# Antibody Fv substitutions against the toxin RelE

The Fv covered a mostly β-stranded face of the bacterial addiction module toxin RelE, along with an adjoining loop. This surface was rich in arginines, interspersed with acidic and hydrophobic side chains.

Target sequence: MSVARLRYSASAAHDLARLARFLHEADPQEAVKTIPLIVSALDMLRLHPNIGRRCGNQLRELVISRGKTGYVALYRYDEIRDLVRVLAIRHQREVGL

Starting Fv: VH: EVQLVQSGAEVKKPGESLKISCKGSGYGVINMPSGWVRQMPGKGLEWMGIISLEKSLTRYSPSFQGQVTISADKSITTAYLQWSSLKASDTAMYYCAREDHYGEIPFAYWGQGTLVTVSS VL: DIVMTQTPLSSPVTLGQPASISCRSSQSLDKLDEANRLSWLQQRPGQPPRLLIYKVSNRASGVPDRFSGSGAGTDFTLKISRVEAEDVGVYYCMQTSILSTTFGGGTKVEIK

Modelled complex:
Amino acid sequence: MSVARLRYSASAAHDLARLARFLHEADPQEAVKTIPLIVSALDMLRLHPNIGRRCGNQLRELVISRGKTGYVALYRYDEIRDLVRVLAIRHQREVGL
Amino acid sequence: EVQLVQSGAEVKKPGESLKISCKGSGYGVINMPSGWVRQMPGKGLEWMGIISLEKSLTRYSPSFQGQVTISADKSITTAYLQWSSLKASDTAMYYCAREDHYGEIPFAYWGQGTLVTVSS
Amino acid sequence: DIVMTQTPLSSPVTLGQPASISCRSSQSLDKLDEANRLSWLQQRPGQPPRLLIYKVSNRASGVPDRFSGSGAGTDFTLKISRVEAEDVGVYYCMQTSILSTTFGGGTKVEIK
């Protein structure tokens, strides 16, 4: 079975850092649990790059749930190059990407 | 070191079939997607399509979809470009090119080119 | 498809003087991490193309530092700070996306 390469865009890396900072200020114990959950869920895309739902123009969304909260990652899978690029990460109630 | 060696020049008549090759050697070449580029005499470069050798997945330029067949034999790290019925307008230089094996540097390696001449 | 337009078509240059080649895309190349996938190729007479610059400004291995790239959005530039005899040839910009690759029409650099 092929394992895709996983890369975070600069924007997605900034999103993750922004989410980590927000959670740490609001609820540090929750931040310690949630950020690794997000990273682990995205790492799963290396084995299952098509698991996210299609949302047009070669884009896919992965929903990452934690209790009553959730996060959405926008990513693109390039089958020819076997490469997943994570493009954005947002809280489920956050408007826009 | 990575090298791409293409098959030799071809002189053909309209209506004949043709299959030209591009053999890669060196570290990681099976993981380097192979693209094909046409250059008509005195003209610029045109992207024809790309193939993943390992997955045998192909993507064509809209201008070349249905006009050529791109294929590969991954056991000998070779990509192919094929016509079922050549036209005089297919007279051109054909290059293969590959990205680096990390997928970060497009068209990092080029073959020497294959001249195809189609005339009656 | 994204159309890439190069100017000038021909650039005769005195040896040792600078040259500047412009490339304009029909759509902004600014996308999430697809931005700036603009490259430059050099094709010397009788030779295959060779990669000079990728991701707008990164020189490929073995490319002299007299070659530089810049730009963003729809407008990109290749500069040769001091043209040498070995720089004669045709230069192409290209964009590479997940779906397709398109080339500019080419700019011929020659010594006058």

HC and LC denote the binder's heavy and light chains, each numbered sequentially rather than by an antibody scheme. At the start, the HC surrounded target loop residues E79 to D82 and reached R5 and R7, while the LC lay against target Q58, R76, D78 and L87.

All structures and binding changes here were computed, not measured. Each mutant was built on and compared with the template, the best design up to that point.

## HC P33E/S52F

This mutant scored far below the starting template. HC P33 and S52 had both rested against target I80, and no reliable pose emerged without them. A charge beside that hydrophobic residue, or crowding by the phenyl ring, could have been responsible.

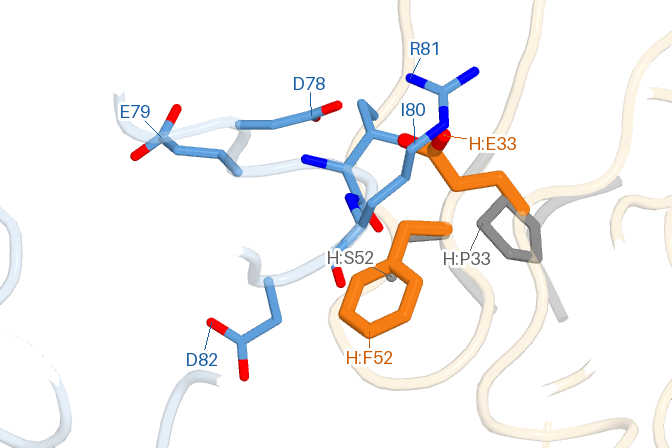
HC P33E/S52F overlaid on the template pose near target I80 and R81, with old side chains gray, new ones orange and target residues blue. Only one of the repeated predictions is pictured each time, with dashes for its possible hydrogen bonds; only those that persist from model to model count as bonds in the text.

## HC R59I/E99Y and LC D33L

Predicted binding was greatly reduced, and the Fv could not be placed with confidence. Tyrosine could not replace the salt bridge from HC E99 to target R81, a plausible cost. However, HC R59 had grazed target D78 and I80, and LC D33 had touched target L87, so the cause remained open.

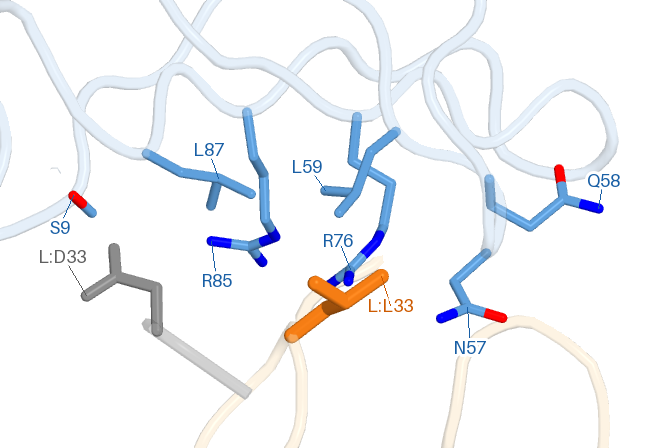
LC D33L overlaid on the template pose near target R76, R85 and L87.

## HC E99D/H101G and LC L32Y

These substitutions were predicted to be helpful, and the mutant became the template. LC L32 had lacked a steady contact, whereas the larger tyrosine reached target L74, L87, A88 and L97 and hydrogen-bonded to the L97 backbone. The shorter HC D99 kept the salt bridge to target R81. HC G101, like the histidine, only brushed target R5, while the HC Y102 backbone gained a hydrogen bond to target R7. Added packing or a more flexible CDR-H3 may have helped, but neither was isolated.

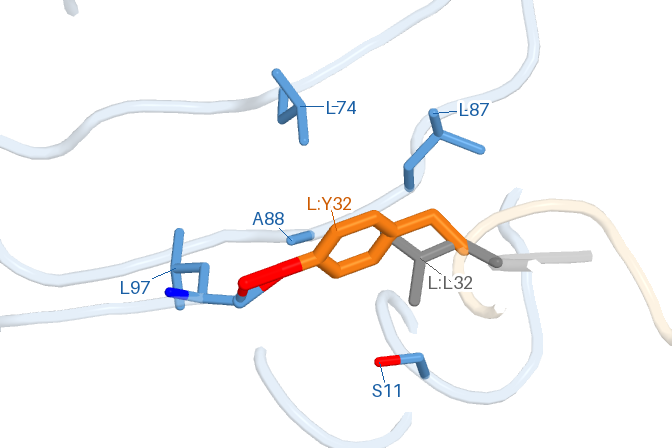
LC L32Y with target L74, L87, A88 and L97.

## HC S52M and LC D33W

The pair came out far behind in the prediction, with no dependable pose. Methionine may have been too long for the space HC S52 occupied against target I80. Tryptophan also added bulk where LC D33 had no steady contact in this template.

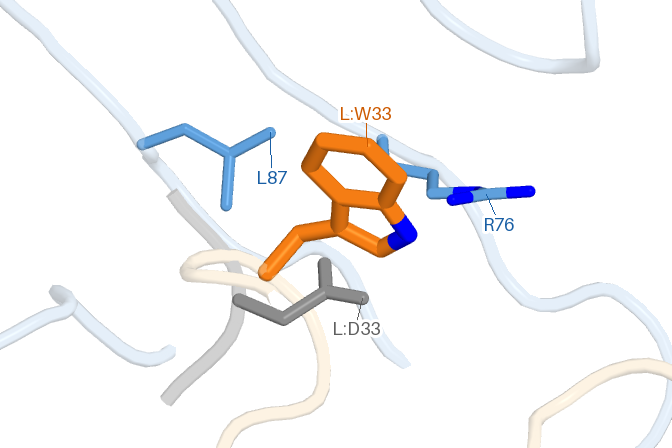
LC D33W with target R76 and L87.

## HC I50Y/K55D

This combination was predicted to be very harmful. HC K55 had formed a salt bridge with target D82 and hydrogen bonds to target Y77 and the E79 backbone, so aspartate probably faced repulsion there. Tyrosine also enlarged HC I50, which had packed against target I80. No trustworthy pose was available to separate these effects.

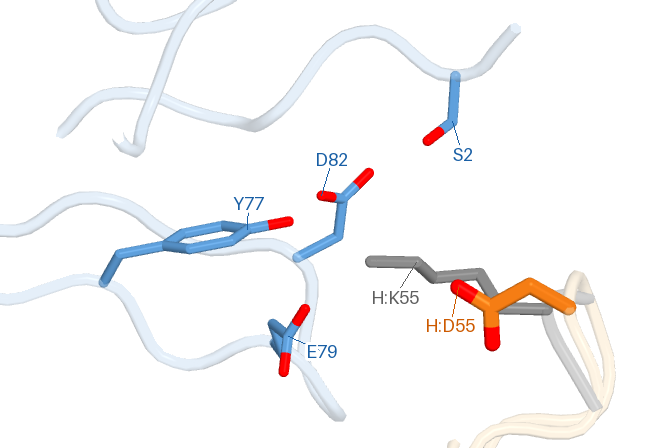
HC K55D overlaid on the template pose near target Y77, E79 and D82.

## HC R59L and LC E34Q

The mutant scored below the template. HC L59 still lay against target I80, and LC Q34 skimmed target A10 and S11 where glutamate had had no regular partner. The cost may have arisen elsewhere, since HC Y102 lost its backbone bond to target R7 and LC Y32 left target L74 and L87.

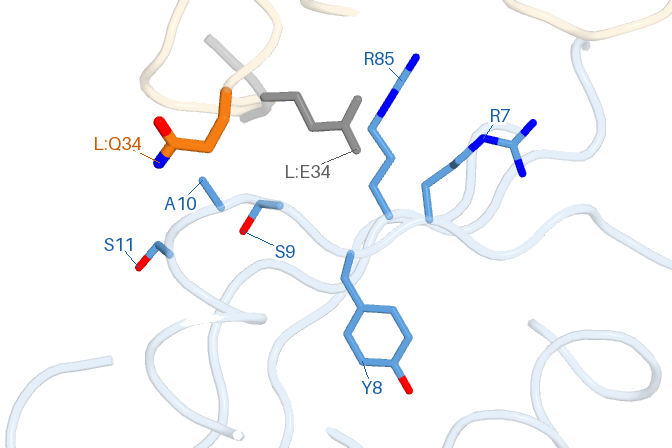
LC E34Q with target S9, A10 and S11.

## HC Y102I and LC Y32N

Predicted binding was essentially unchanged, and the template was kept. HC I102 hydrogen-bonded to target R5 as well as R7 through its backbone, which required no aromatic ring. LC N32 gave up the tyrosine's hydrophobic contacts but made a backbone bond to target R76. Gains and losses may have cancelled.

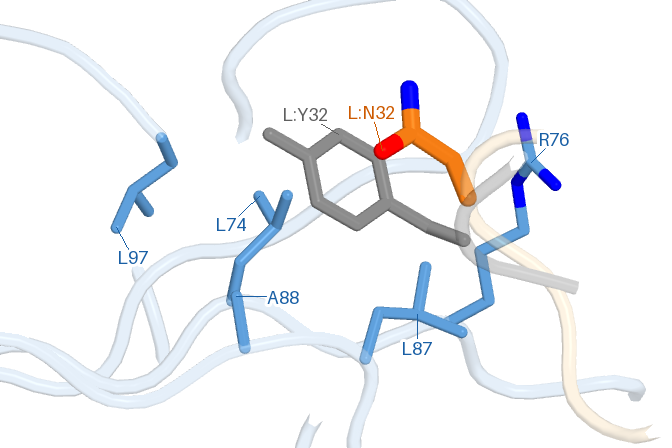
LC Y32N with target L74, R76 and L87.

## LC R37G/L99S

This pair scored far above the template and was carried forward. LC R37 had held a positive charge close to target R85, and glycine, which made no steady contact, probably relieved that repulsion. LC S99 only grazed target Q58, where leucine had packed, and neighbouring LC I98 took up that contact. Neither substitution was tested alone.

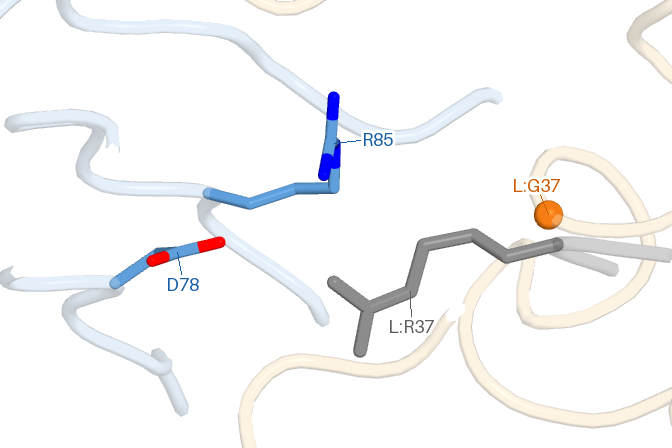
LC R37G with target D78 and R85.

## HC S52F and LC Y32F/D33Q

The prediction put this mutant far behind the new template, without a credible pose. Phenylalanine at HC 52 again may have crowded target I80. LC Y32, which had lain on target L74 and L87, lost its hydroxyl, and glutamine may have disturbed the contacts LC D33 now made with target S9 and the A10 backbone.

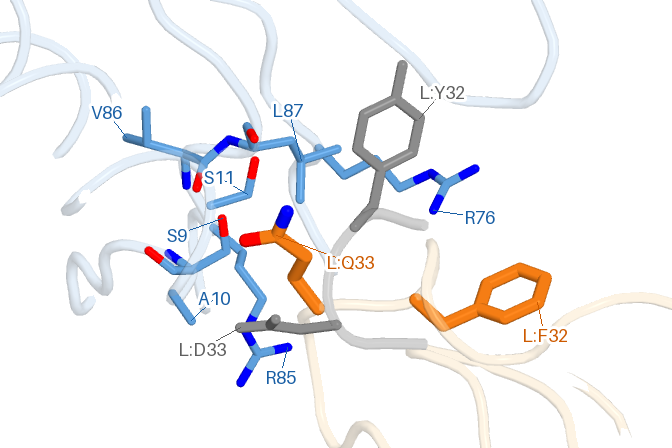
LC Y32F/D33Q overlaid on the template pose near target S9, A10 and L87.

## HC S52L and LC E34I

Predicted binding fell sharply, and the binding mode was unresolved. In this template LC E34 formed a salt bridge with target R76, which isoleucine could not supply. Leucine also replaced the compact HC S52 beside target I80, so lost charge and added bulk were both suspects.

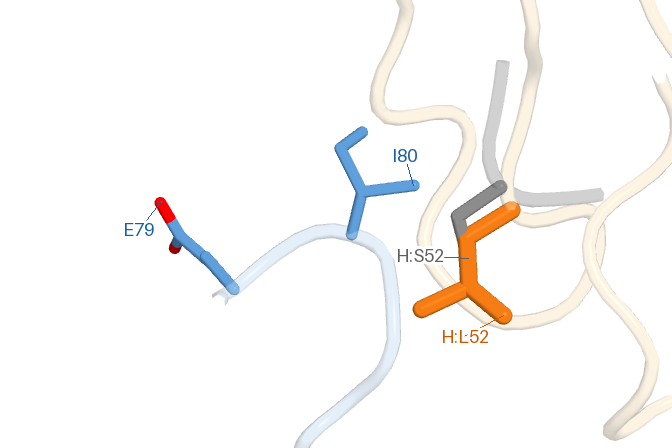
HC S52L with target E79 and I80.

## HC S52I/T58Q

These substitutions scored far below the template and gave no reliable complex. HC T58 had only marginal contact with target I80, whereas HC S52 sat directly against it. Crowding by the β-branched isoleucine therefore seemed the likelier explanation.

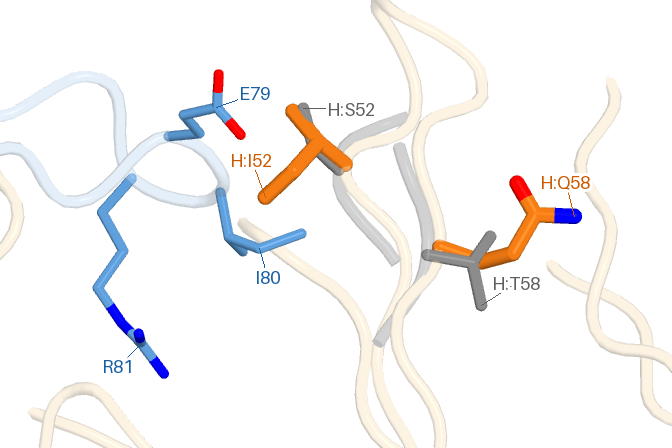
HC S52I/T58Q overlaid on the template pose near target E79, I80 and R81.

## HC D99E/E104D and LC E34A

Together, these were predicted to be strongly harmful. The exchanged acids at HC 99 and 104 kept their salt bridges to target R81 and R7, respectively. LC A34 lost the bridge to target R76, and LC D33 came away from target S9 and A10. That suggested a loosened CDR-L1, although the altered acid lengths may also have mattered.

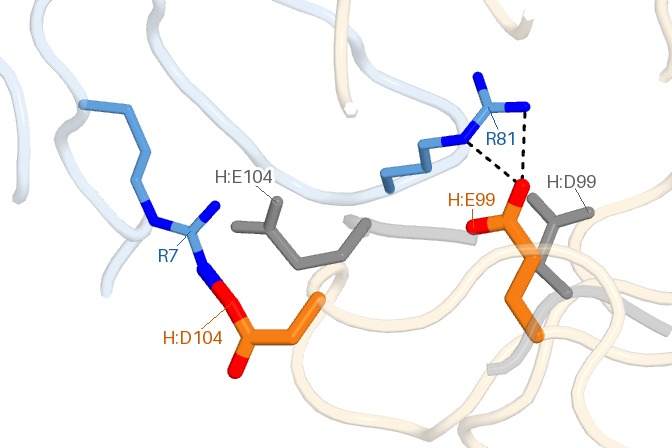
HC D99E/E104D with target R7 and R81.

## HC L57I/G103K

The pair was harmless in the prediction, scoring about level, and was not adopted. HC I57 covered target E79 and I80 as leucine had. HC K103 found no steady partner, where glycine had skimmed target L83 and R85. HC E104 gained packing on target R7 and L83 and a salt bridge to target R85, perhaps offset by the lost backbone bond from HC Y102 to target R7.

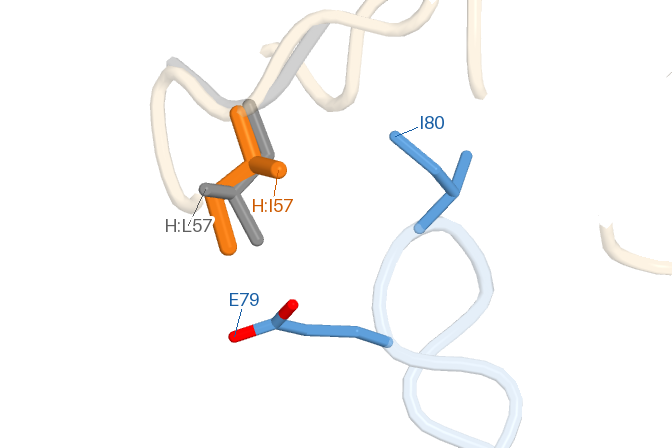
HC L57I with target E79 and I80.

## HC I50W/Y102W and LC I98R

This mutant came out far behind in the prediction. LC I98 had nestled against target Q58, R76 and D78, whereas arginine brought a probably repulsive charge close to R76. HC W102 also lost the backbone bond to target R7, while HC W50 remained in contact with target I80.

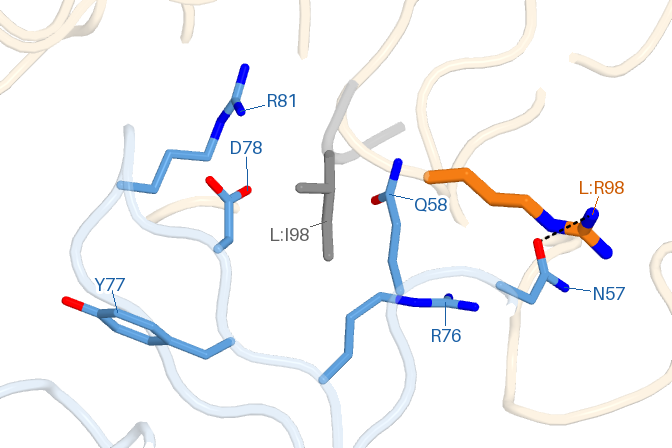
LC I98R with target Q58, R76 and D78.

## HC S52L/G103D

Predicted binding was much reduced, leaving no convincing pose. An acid might have seemed suited to HC 103, which had lightly touched target L83 and R85. Any such benefit could have been masked by leucine crowding target I80, or by the loss of glycine's flexibility.

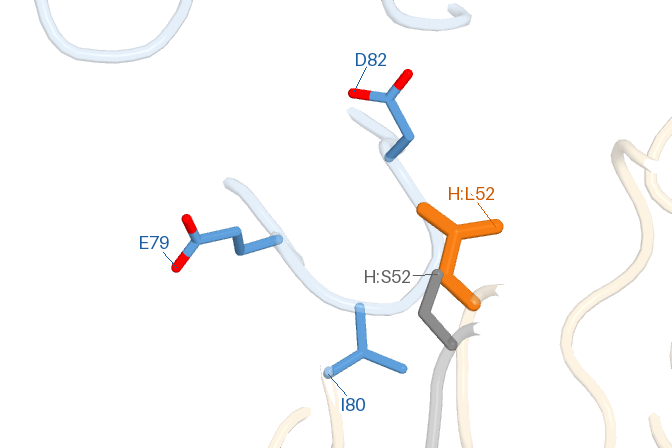
HC S52L with target E79, I80 and D82.

## HC S52A/L57I and LC E34D

This set scored about level with the template, which stayed in place. Unlike the larger replacements, HC A52 was modelled against target I80, suggesting that small size mattered more than the serine hydroxyl. HC I57 retained its packing, and LC D34 preserved the salt bridge to target R76. HC K55 traded its hydrogen bonds with target Y77 and E79 for a bond to target S2.

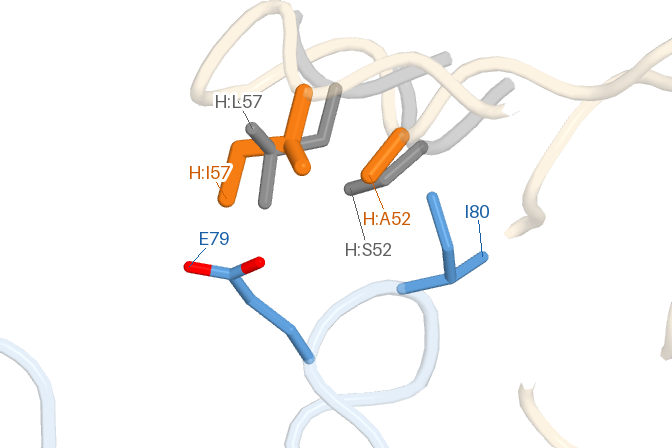
HC S52A/L57I with target E79 and I80.

## HC I50F/T58L and LC S99G

The model scored this mutant far below the template and could not place it reliably. An aromatic ring in place of HC I50 may have fitted poorly against target I80. HC T58 and LC S99 had only brushed target I80 and Q58, respectively, so their contacts explained little.

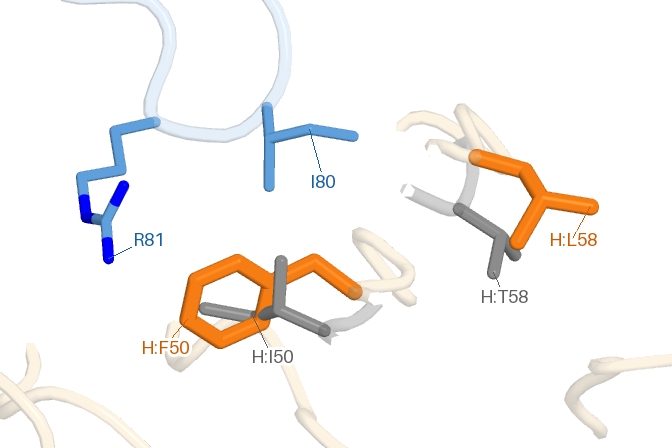
HC I50F/T58L overlaid on the template pose near target I80 and R81.

## The top-ranked design and what RelE favored

The best design combined HC E99D/H101G with LC L32Y/R37G/L99S. It scored far above the start, and its predicted interface was moderately confident.

Final Fv: VH: EVQLVQSGAEVKKPGESLKISCKGSGYGVINMPSGWVRQMPGKGLEWMGIISLEKSLTRYSPSFQGQVTISADKSITTAYLQWSSLKASDTAMYYCARDDGYGEIPFAYWGQGTLVTVSS VL: DIVMTQTPLSSPVTLGQPASISCRSSQSLDKYDEANGLSWLQQRPGQPPRLLIYKVSNRASGVPDRFSGSGAGTDFTLKISRVEAEDVGVYYCMQTSISSTTFGGGTKVEIK

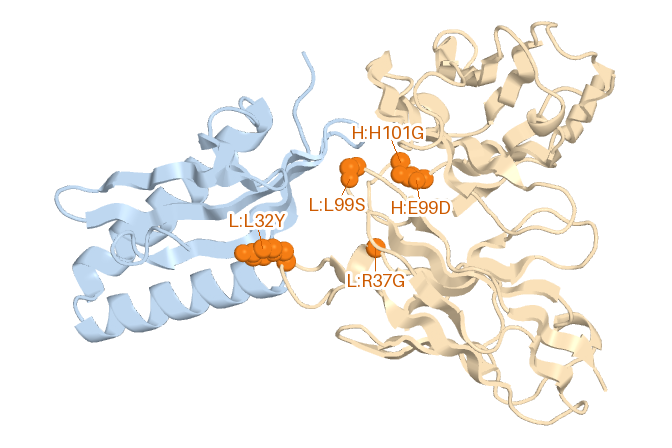
The final complex, with RelE pale blue, the Fv pale orange and side chains that differ from the start as orange spheres.

The predictions favored a close fit around target I80, supplied by HC P33, I50, L57 and a small residue, serine or alanine, at HC 52. Around it they favored complementary charges: acids at HC 99, HC 104 and LC 34 facing target R81, R7 and R76, and HC K55 and R59 facing target D82 and E79.

LC I98 provided uncharged packing against target Q58, R76 and D78, and LC D33 held target S9 and A10. HC 102 bonded to target R7 through its backbone, and LC Y32 covered target L74 and L87, although isoleucine and asparagine at those respective positions were tolerated together.

The predictions disfavored bulk at HC 52, aromatics at HC 50, loss of the acid at LC 34, and arginine at LC 37 or 98 beside the target's own arginines. Because every mutant combined substitutions, these position-level preferences remained inferences.